Client: The target is orotate phosphoribosyltransferase from Caldicellulosiruptor bescii: MNKDAYIQMFKDTNALLEGHFLLSSGKHSAKYLQCAKVLQYPNLAEMICSDLAQHFKDQQIDVVIGPALGAVTLSYELARQLNCRSIFAEREDGIMKLRRGFKIEEGEKVLVVEDVITTGGSVREIIEIVKEYRGEVVAVAGIVDRSGGKVDLGYPLKTLLTLEIETFEPEECPLCREGIPIVKPGSRKK

The starting design is a 66-residue minibinder: NMSGGERRAYAQIIYDFLNPIAQEVVDEIDQRAKEGELDKEPGMRALYIKRAILSPMLQFLREQMQ

Folding the sequences together gives this model.
Amino acid sequence: MNKDAYIQMFKDTNALLEGHFLLSSGKHSAKYLQCAKVLQYPNLAEMICSDLAQHFKDQQIDVVIGPALGAVTLSYELARQLNCRSIFAEREDGIMKLRRGFKIEEGEKVLVVEDVITTGGSVREIIEIVKEYRGEVVAVAGIVDRSGGKVDLGYPLKTLLTLEIETFEPEECPLCREGIPIVKPGSRKK
Amino acid sequence: NMSGGERRAYAQIIYDFLNPIAQEVVDEIDQRAKEGELDKEPGMRALYIKRAILSPMLQFLREQMQ
């Protein structure tokens, strides 16, 4: 599936919105991205993971891991298509960990996934977990790269879509100057 | 000097107070990252500092409650 088809899929599911948005930072944006909105549809998650899995068909992957909660369903579907197990990391006391009895055996080939890659912070934490278990990180996969290709994780990064979404300080927002009403996206309460 | 039972009870009280605050910090970091905010931004750095303070405190309190 090409880039334009993915953009349309994101728009059709409201995973990519256009408008005037108030972000958690207090900055303004003309676009808002929420991959959970597309991943809620299993048939679309299957199509997304089919394209991601093509990058790894010639490789041995034993485990797919992503951070809870945003990457849980993504990890599951990608592992299903690669015929391997799916796990996820969670925070306890603010620290990313494997819980629920999950483990990685020494020498296992691990694919790390995330729905949106901006800074790679959570991915780096998971890479350290894999190393602590003496597993081998093969690559990182994601749906959307928001870094503009600038993140360096120390491993190959495969994504389906690169988006550069500009943000503005309220004082310099062109959408404010145009008089477009600002909204807070979704029903996030804090 | 508190008894072991008293120490565990006070640690639980403090943990129950701090844990929701730490959870809000973690959730906010995740939300802002997904919205495109870079780690170097002052707001994001402040959240990382809060996490760096709260996490060791919560780990210590958990150890006291064993």

Where do they meet?

Consultant: The binder's two helices and their connecting loop cover a largely polar site, including target residues L23 to K27, R91 to I95, and E114 to T119. Every structure and binding effect here is computed, not measured.

Client: Binder R62, in helix 2, lies against target E92 and forms salt bridges with E92 and D93. Tell me whether R62L leaves predicted binding better or worse.

Consultant: Far worse. The variant has no reliable pose. Leucine cannot pair with carboxylates, so this acidic patch probably needs a positive partner.

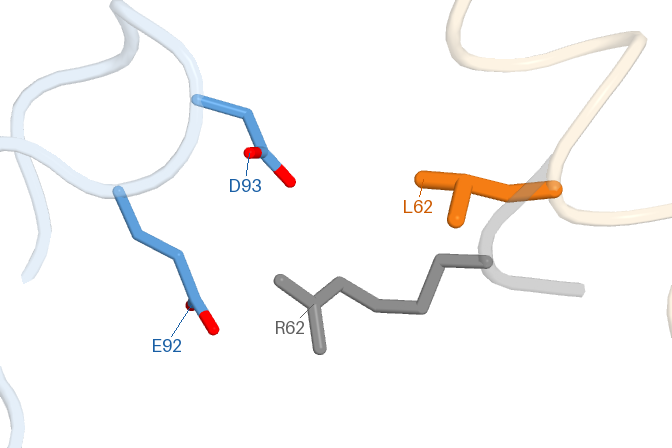
R62L beside target E92 and D93, with the old side chain gray, the new one orange and target residues blue. Throughout, dashed lines are the polar contacts of just the one model drawn; only those that persist from model to model count as bonds in the text.

Client: Binder R45, also in helix 2, has no consistent contact with the target. Does R45Q impair binding?

Consultant: No, it improves predicted binding and becomes the running best. Q45 makes no lasting contact either, so the contacts don't explain the gain.

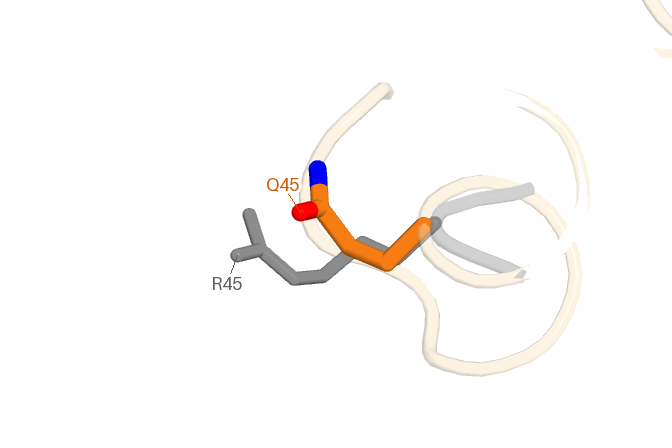
R45Q, with no target residue near enough to draw.

Client: In the binder's loop, E41 forms a salt bridge with target K27. Would the E41K variant be preferred over the running best?

Consultant: No, the running best is predicted to bind far better, and the variant's placement is uncertain. The mutation likely turns attraction to K27 into repulsion.

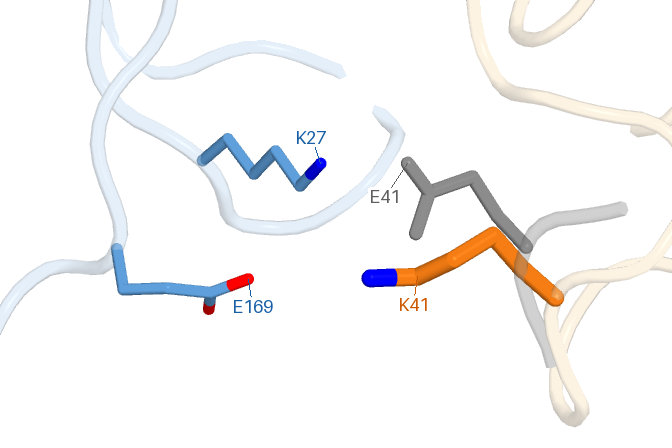
E41K near target K27 and E169.

Client: Binder E28, in helix 1, only grazes target S24. Does the E28V variant still hold onto the target as well?

Consultant: No, its modelled hold is much weaker, with no dependable pose. So faint a contact hardly explains that. Valine removes a charge and suits helices poorly, and either might matter.

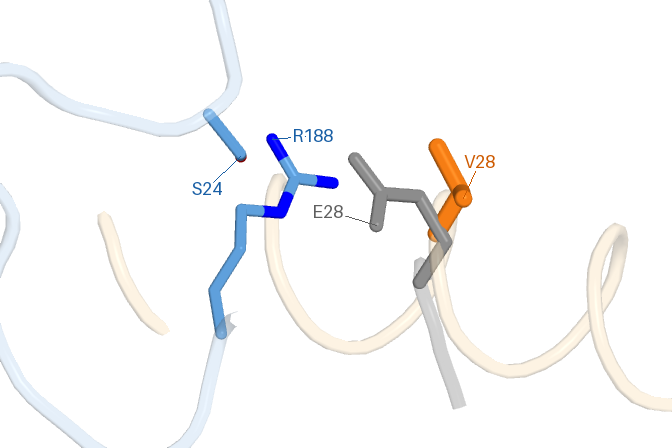
E28V near target S24 and R188.

Client: Binder K34, in helix 1, forms salt bridges with target E114 and D115, and its backbone hydrogen-bonds to R146. Is binding better or worse with K34A?

Consultant: Far worse in the prediction, which settles on no clear pose. Alanine keeps the backbone but presumably offers too little reach and polarity for this acidic pocket.

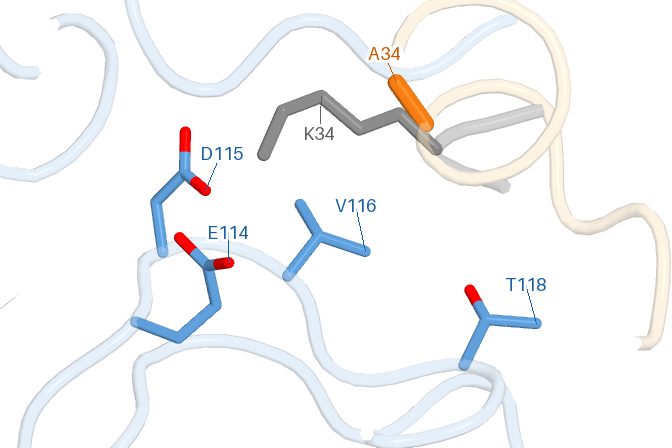
K34A laid onto the earlier design's pose, with target E114, D115, V116 and T118.

Client: Binder L58, in helix 2, rests against target D93. Does L58I impair binding?

Consultant: Yes, predicted binding is impaired. I58 still meets D93, and binder R62 now rests there too, but binder S55 loses its hydrogen bond to the D93 backbone. Binder R51 also loses its close approach to the like-charged target R91. Isoleucine branches nearer the backbone, which may shift how the helix sits.

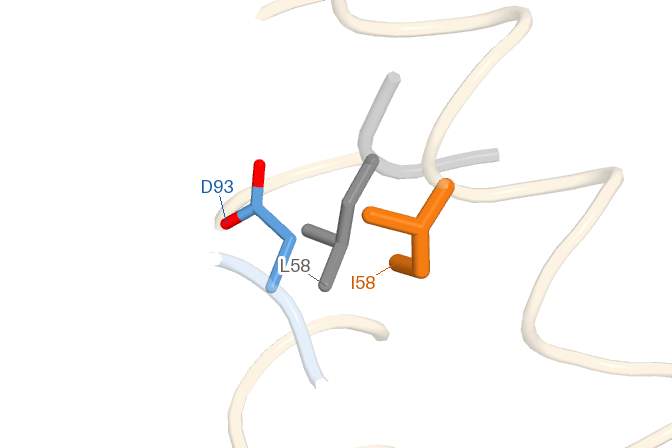
L58I beside target D93.

Client: Binder Y15, in helix 1, both leans on and hydrogen-bonds to target D93. Would Y15K be preferred?

Consultant: No, the running best is expected to bind far better. The variant cannot be placed with confidence. Although lysine complements aspartate in charge, the tyrosine's rigid ring and hydroxyl seem to fit in a way it cannot reproduce.

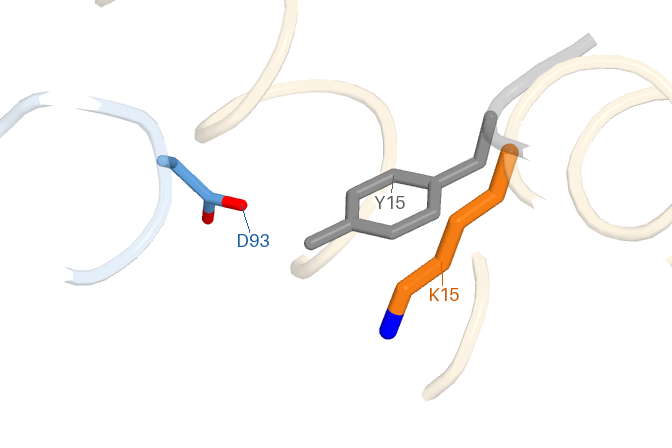
Y15K laid onto the earlier design's pose, with target D93.

Client: E37, in the binder's loop, brushes target S25, T118 and T119. Does the E37K variant hold on as well as before?

Consultant: No, it is predicted to hold on far less well, and its pose is unresolved. Those light contacts don't account for it, though a positive charge may be unwelcome near target K27.

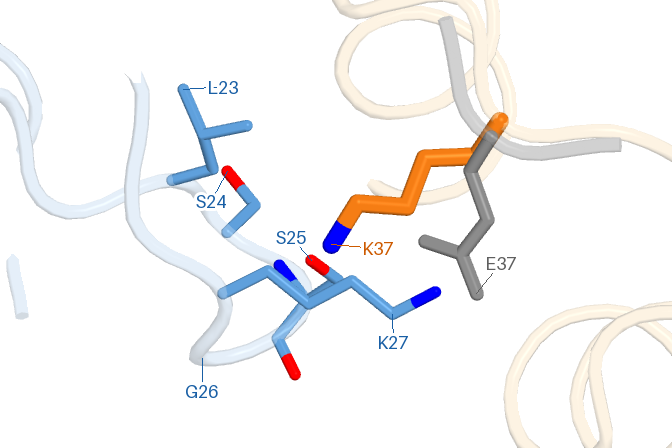
E37K laid onto the earlier design's pose, with target L23, S24, S25, G26 and K27.

Client: Back to binder R62, which pairs with target E92 and D93. Tell me whether R62K makes binding better or worse.

Consultant: Worse, as computed, though less so than leucine. K62 keeps the salt bridges but lies against D93 instead of E92. Charge apparently does part of the job, while arginine's longer reach and flat tip may supply the rest.

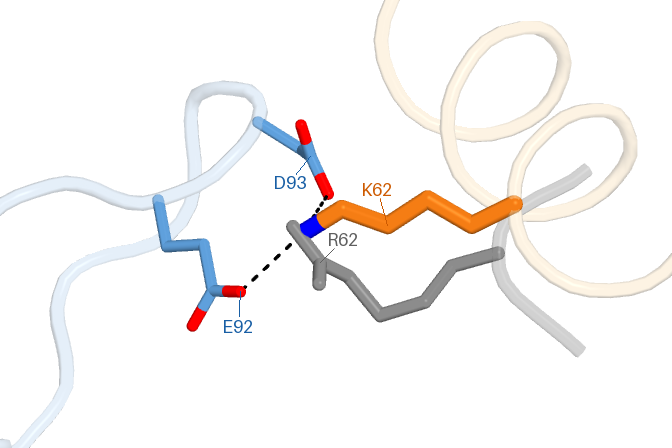
R62K beside target E92 and D93.

Client: L38, in the binder's loop, makes only glancing contact with target T119. Does L38Y impair binding?

Consultant: No, predicted binding is left about intact, and the running best keeps leucine. Y38 also just skims T119, suggesting that the ring finds room but nothing more to grip.

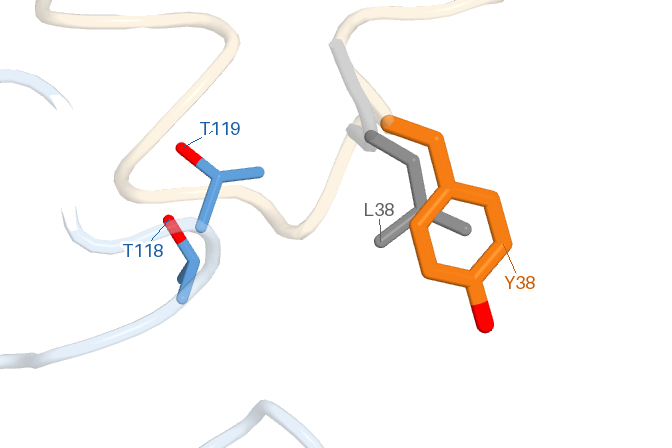
L38Y near target T118 and T119.

Client: Binder K34 again, with its salt bridges to target E114 and D115. Would K34E be preferred over the running best?

Consultant: No, the running best is predicted to bind better. E34 loses the salt bridges, but keeps the backbone bond to target R146 and gains a hydrogen bond to target Q34. That may be why reversing the charge costs less than trimming to alanine.

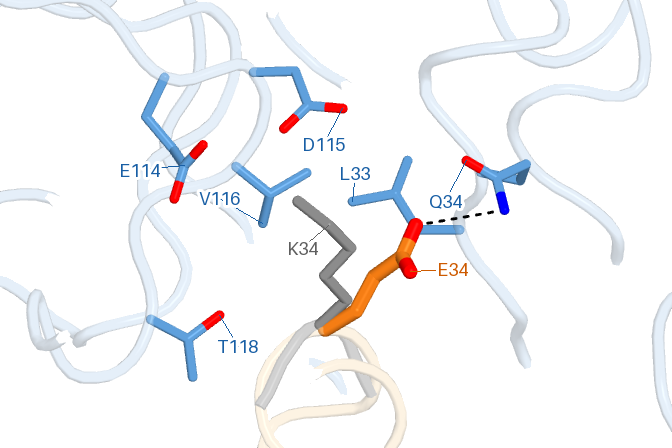
K34E among target L33, Q34, E114, D115, V116 and T118.

Client: Binder V26, in helix 1, sits against target R91. Does the V26D variant still hold on as well?

Consultant: Yes, and even better in the prediction, so V26D joins R45Q in the running best. D26 stays against R91, and binder R51 now rests on R91 too. No salt bridge from D26 is modelled, but its negative charge may ease the repulsion between those arginines.

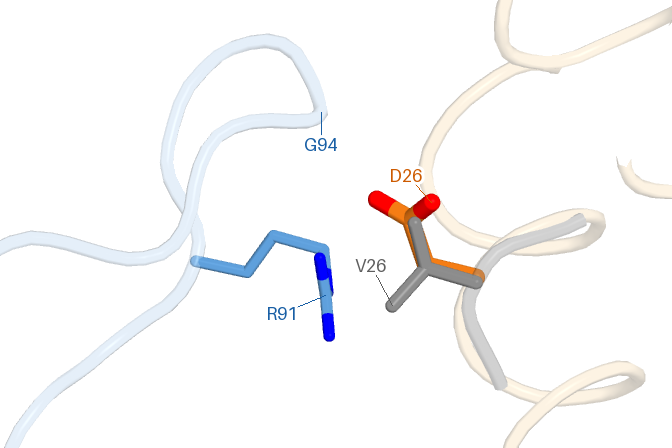
V26D beside target R91 and G94.

Client: Returning to binder E28 and its faint contact with target S24, does E28D leave binding better or worse?

Consultant: Neither; predicted binding looks about equal, and E28 stays. D28 still grazes S24. Binder E37 settles against target S25, while binder E35 stops packing against S24. Given the valine result, an acidic or polar group seems to matter more here than length.

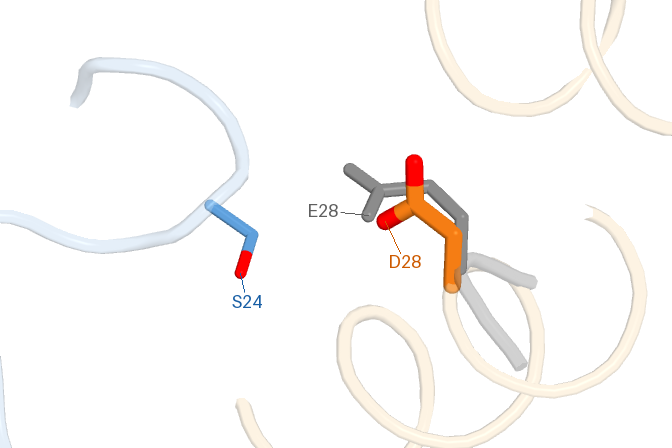
E28D near target S24.

Client: Does K34R impair binding, given that the binder's lysine pairs with target E114 and D115?

Consultant: No, modelled binding is about unchanged, and lysine stays. R34 keeps the salt bridges and the backbone bond to target R146. The pocket appears to accept either long, positive side chain.

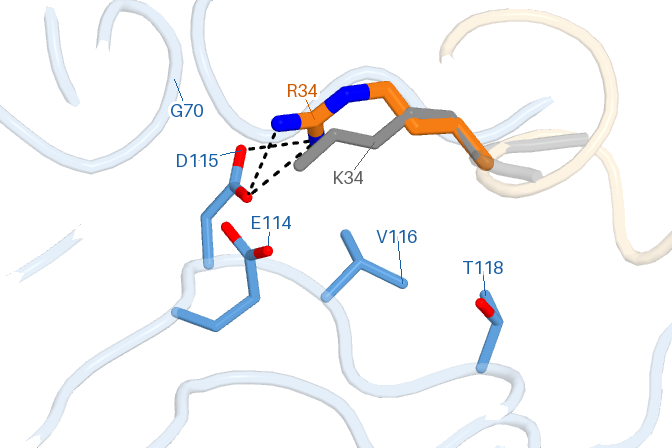
K34R among target G70, E114, D115, V116 and T118.

Client: Binder A22, in helix 1, has no regular contact with the target. Would the A22L variant be preferred?

Consultant: Yes, it is predicted to bind better, and A22L is carried forward. L22 reaches target D93 and G94, and binder R32 gains a hydrogen bond to the backbone of target S24. Leucine probably fills space that alanine leaves open beside the glycine.

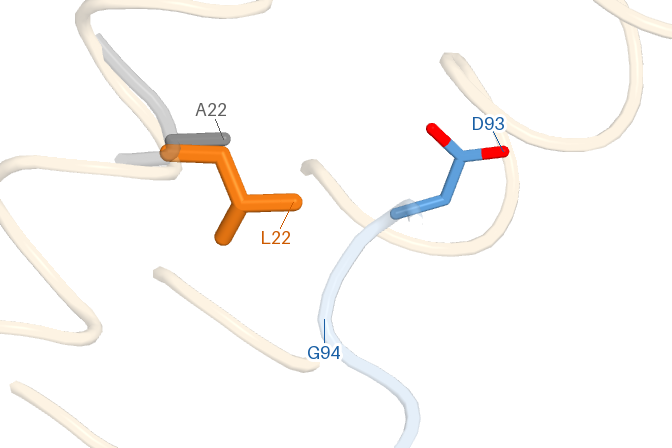
A22L beside target D93 and G94.

Client: With L22 in place, binder E28 still only brushes target S24. Does the E28D variant hold on as well in this background?

Consultant: Yes, about as well in the prediction, so the running best is unchanged. D28 makes the same light contact, again suggesting that either acid serves.

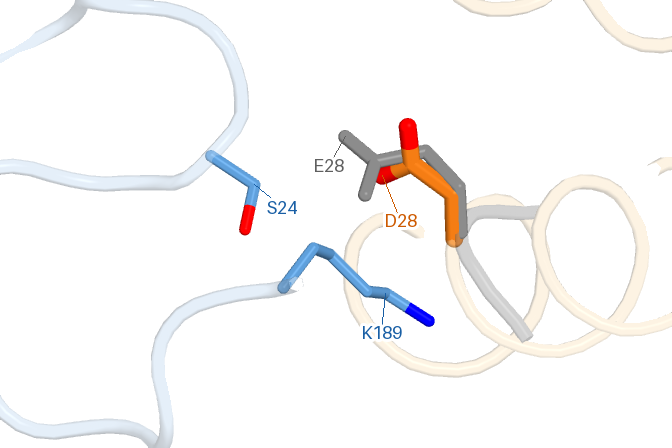
E28D near target S24 and K189.

Client: Which design comes out best overall?

Consultant: The one carrying A22L+V26D+R45Q. It is predicted to bind far better than the starting design, with a confidently modelled interface. Its sequence is: NMSGGERRAYAQIIYDFLNPILQEVDDEIDQRAKEGELDKEPGMQALYIKRAILSPMLQFLREQMQ

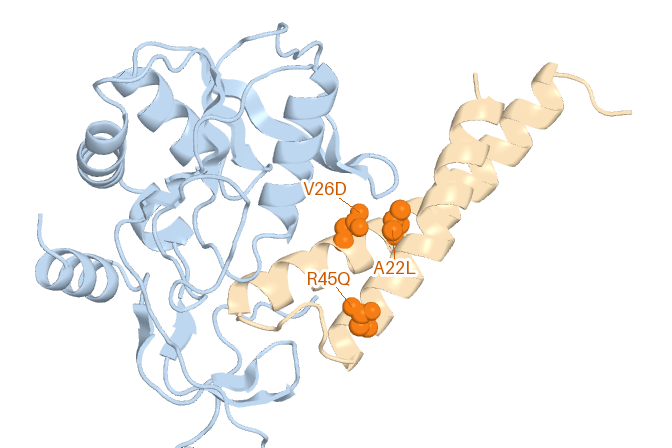
The whole final complex, with the target pale blue, the binder pale orange and side chains that differ from the start as orange spheres.

Client: What does this target want from a binder?

Consultant: Around target E92, D93 and G94, the predictions favor both charge and shape: arginine at binder position 62, tyrosine at 15, and leucines at 22 and 58. They favor lysine or arginine at 34 for target E114 and D115, glutamate at 41 for target K27, and aspartate over valine at 26 beside target R91. Binder Q31, R32 and E35 also hydrogen-bond to target S24 or Y32, although no variant tests them.

At the margins, they favor either acid at binder position 28, glutamate at 37 and glutamine over arginine at 45, while 38 takes leucine or tyrosine. They argue against lysine at 15, 37 or 41, against removing the positive charge at 34 or 62, and against valine at 28. Even conservative swaps at 58 and 62 weaken predicted binding, and a light contact is no guarantee that a residue is free to change.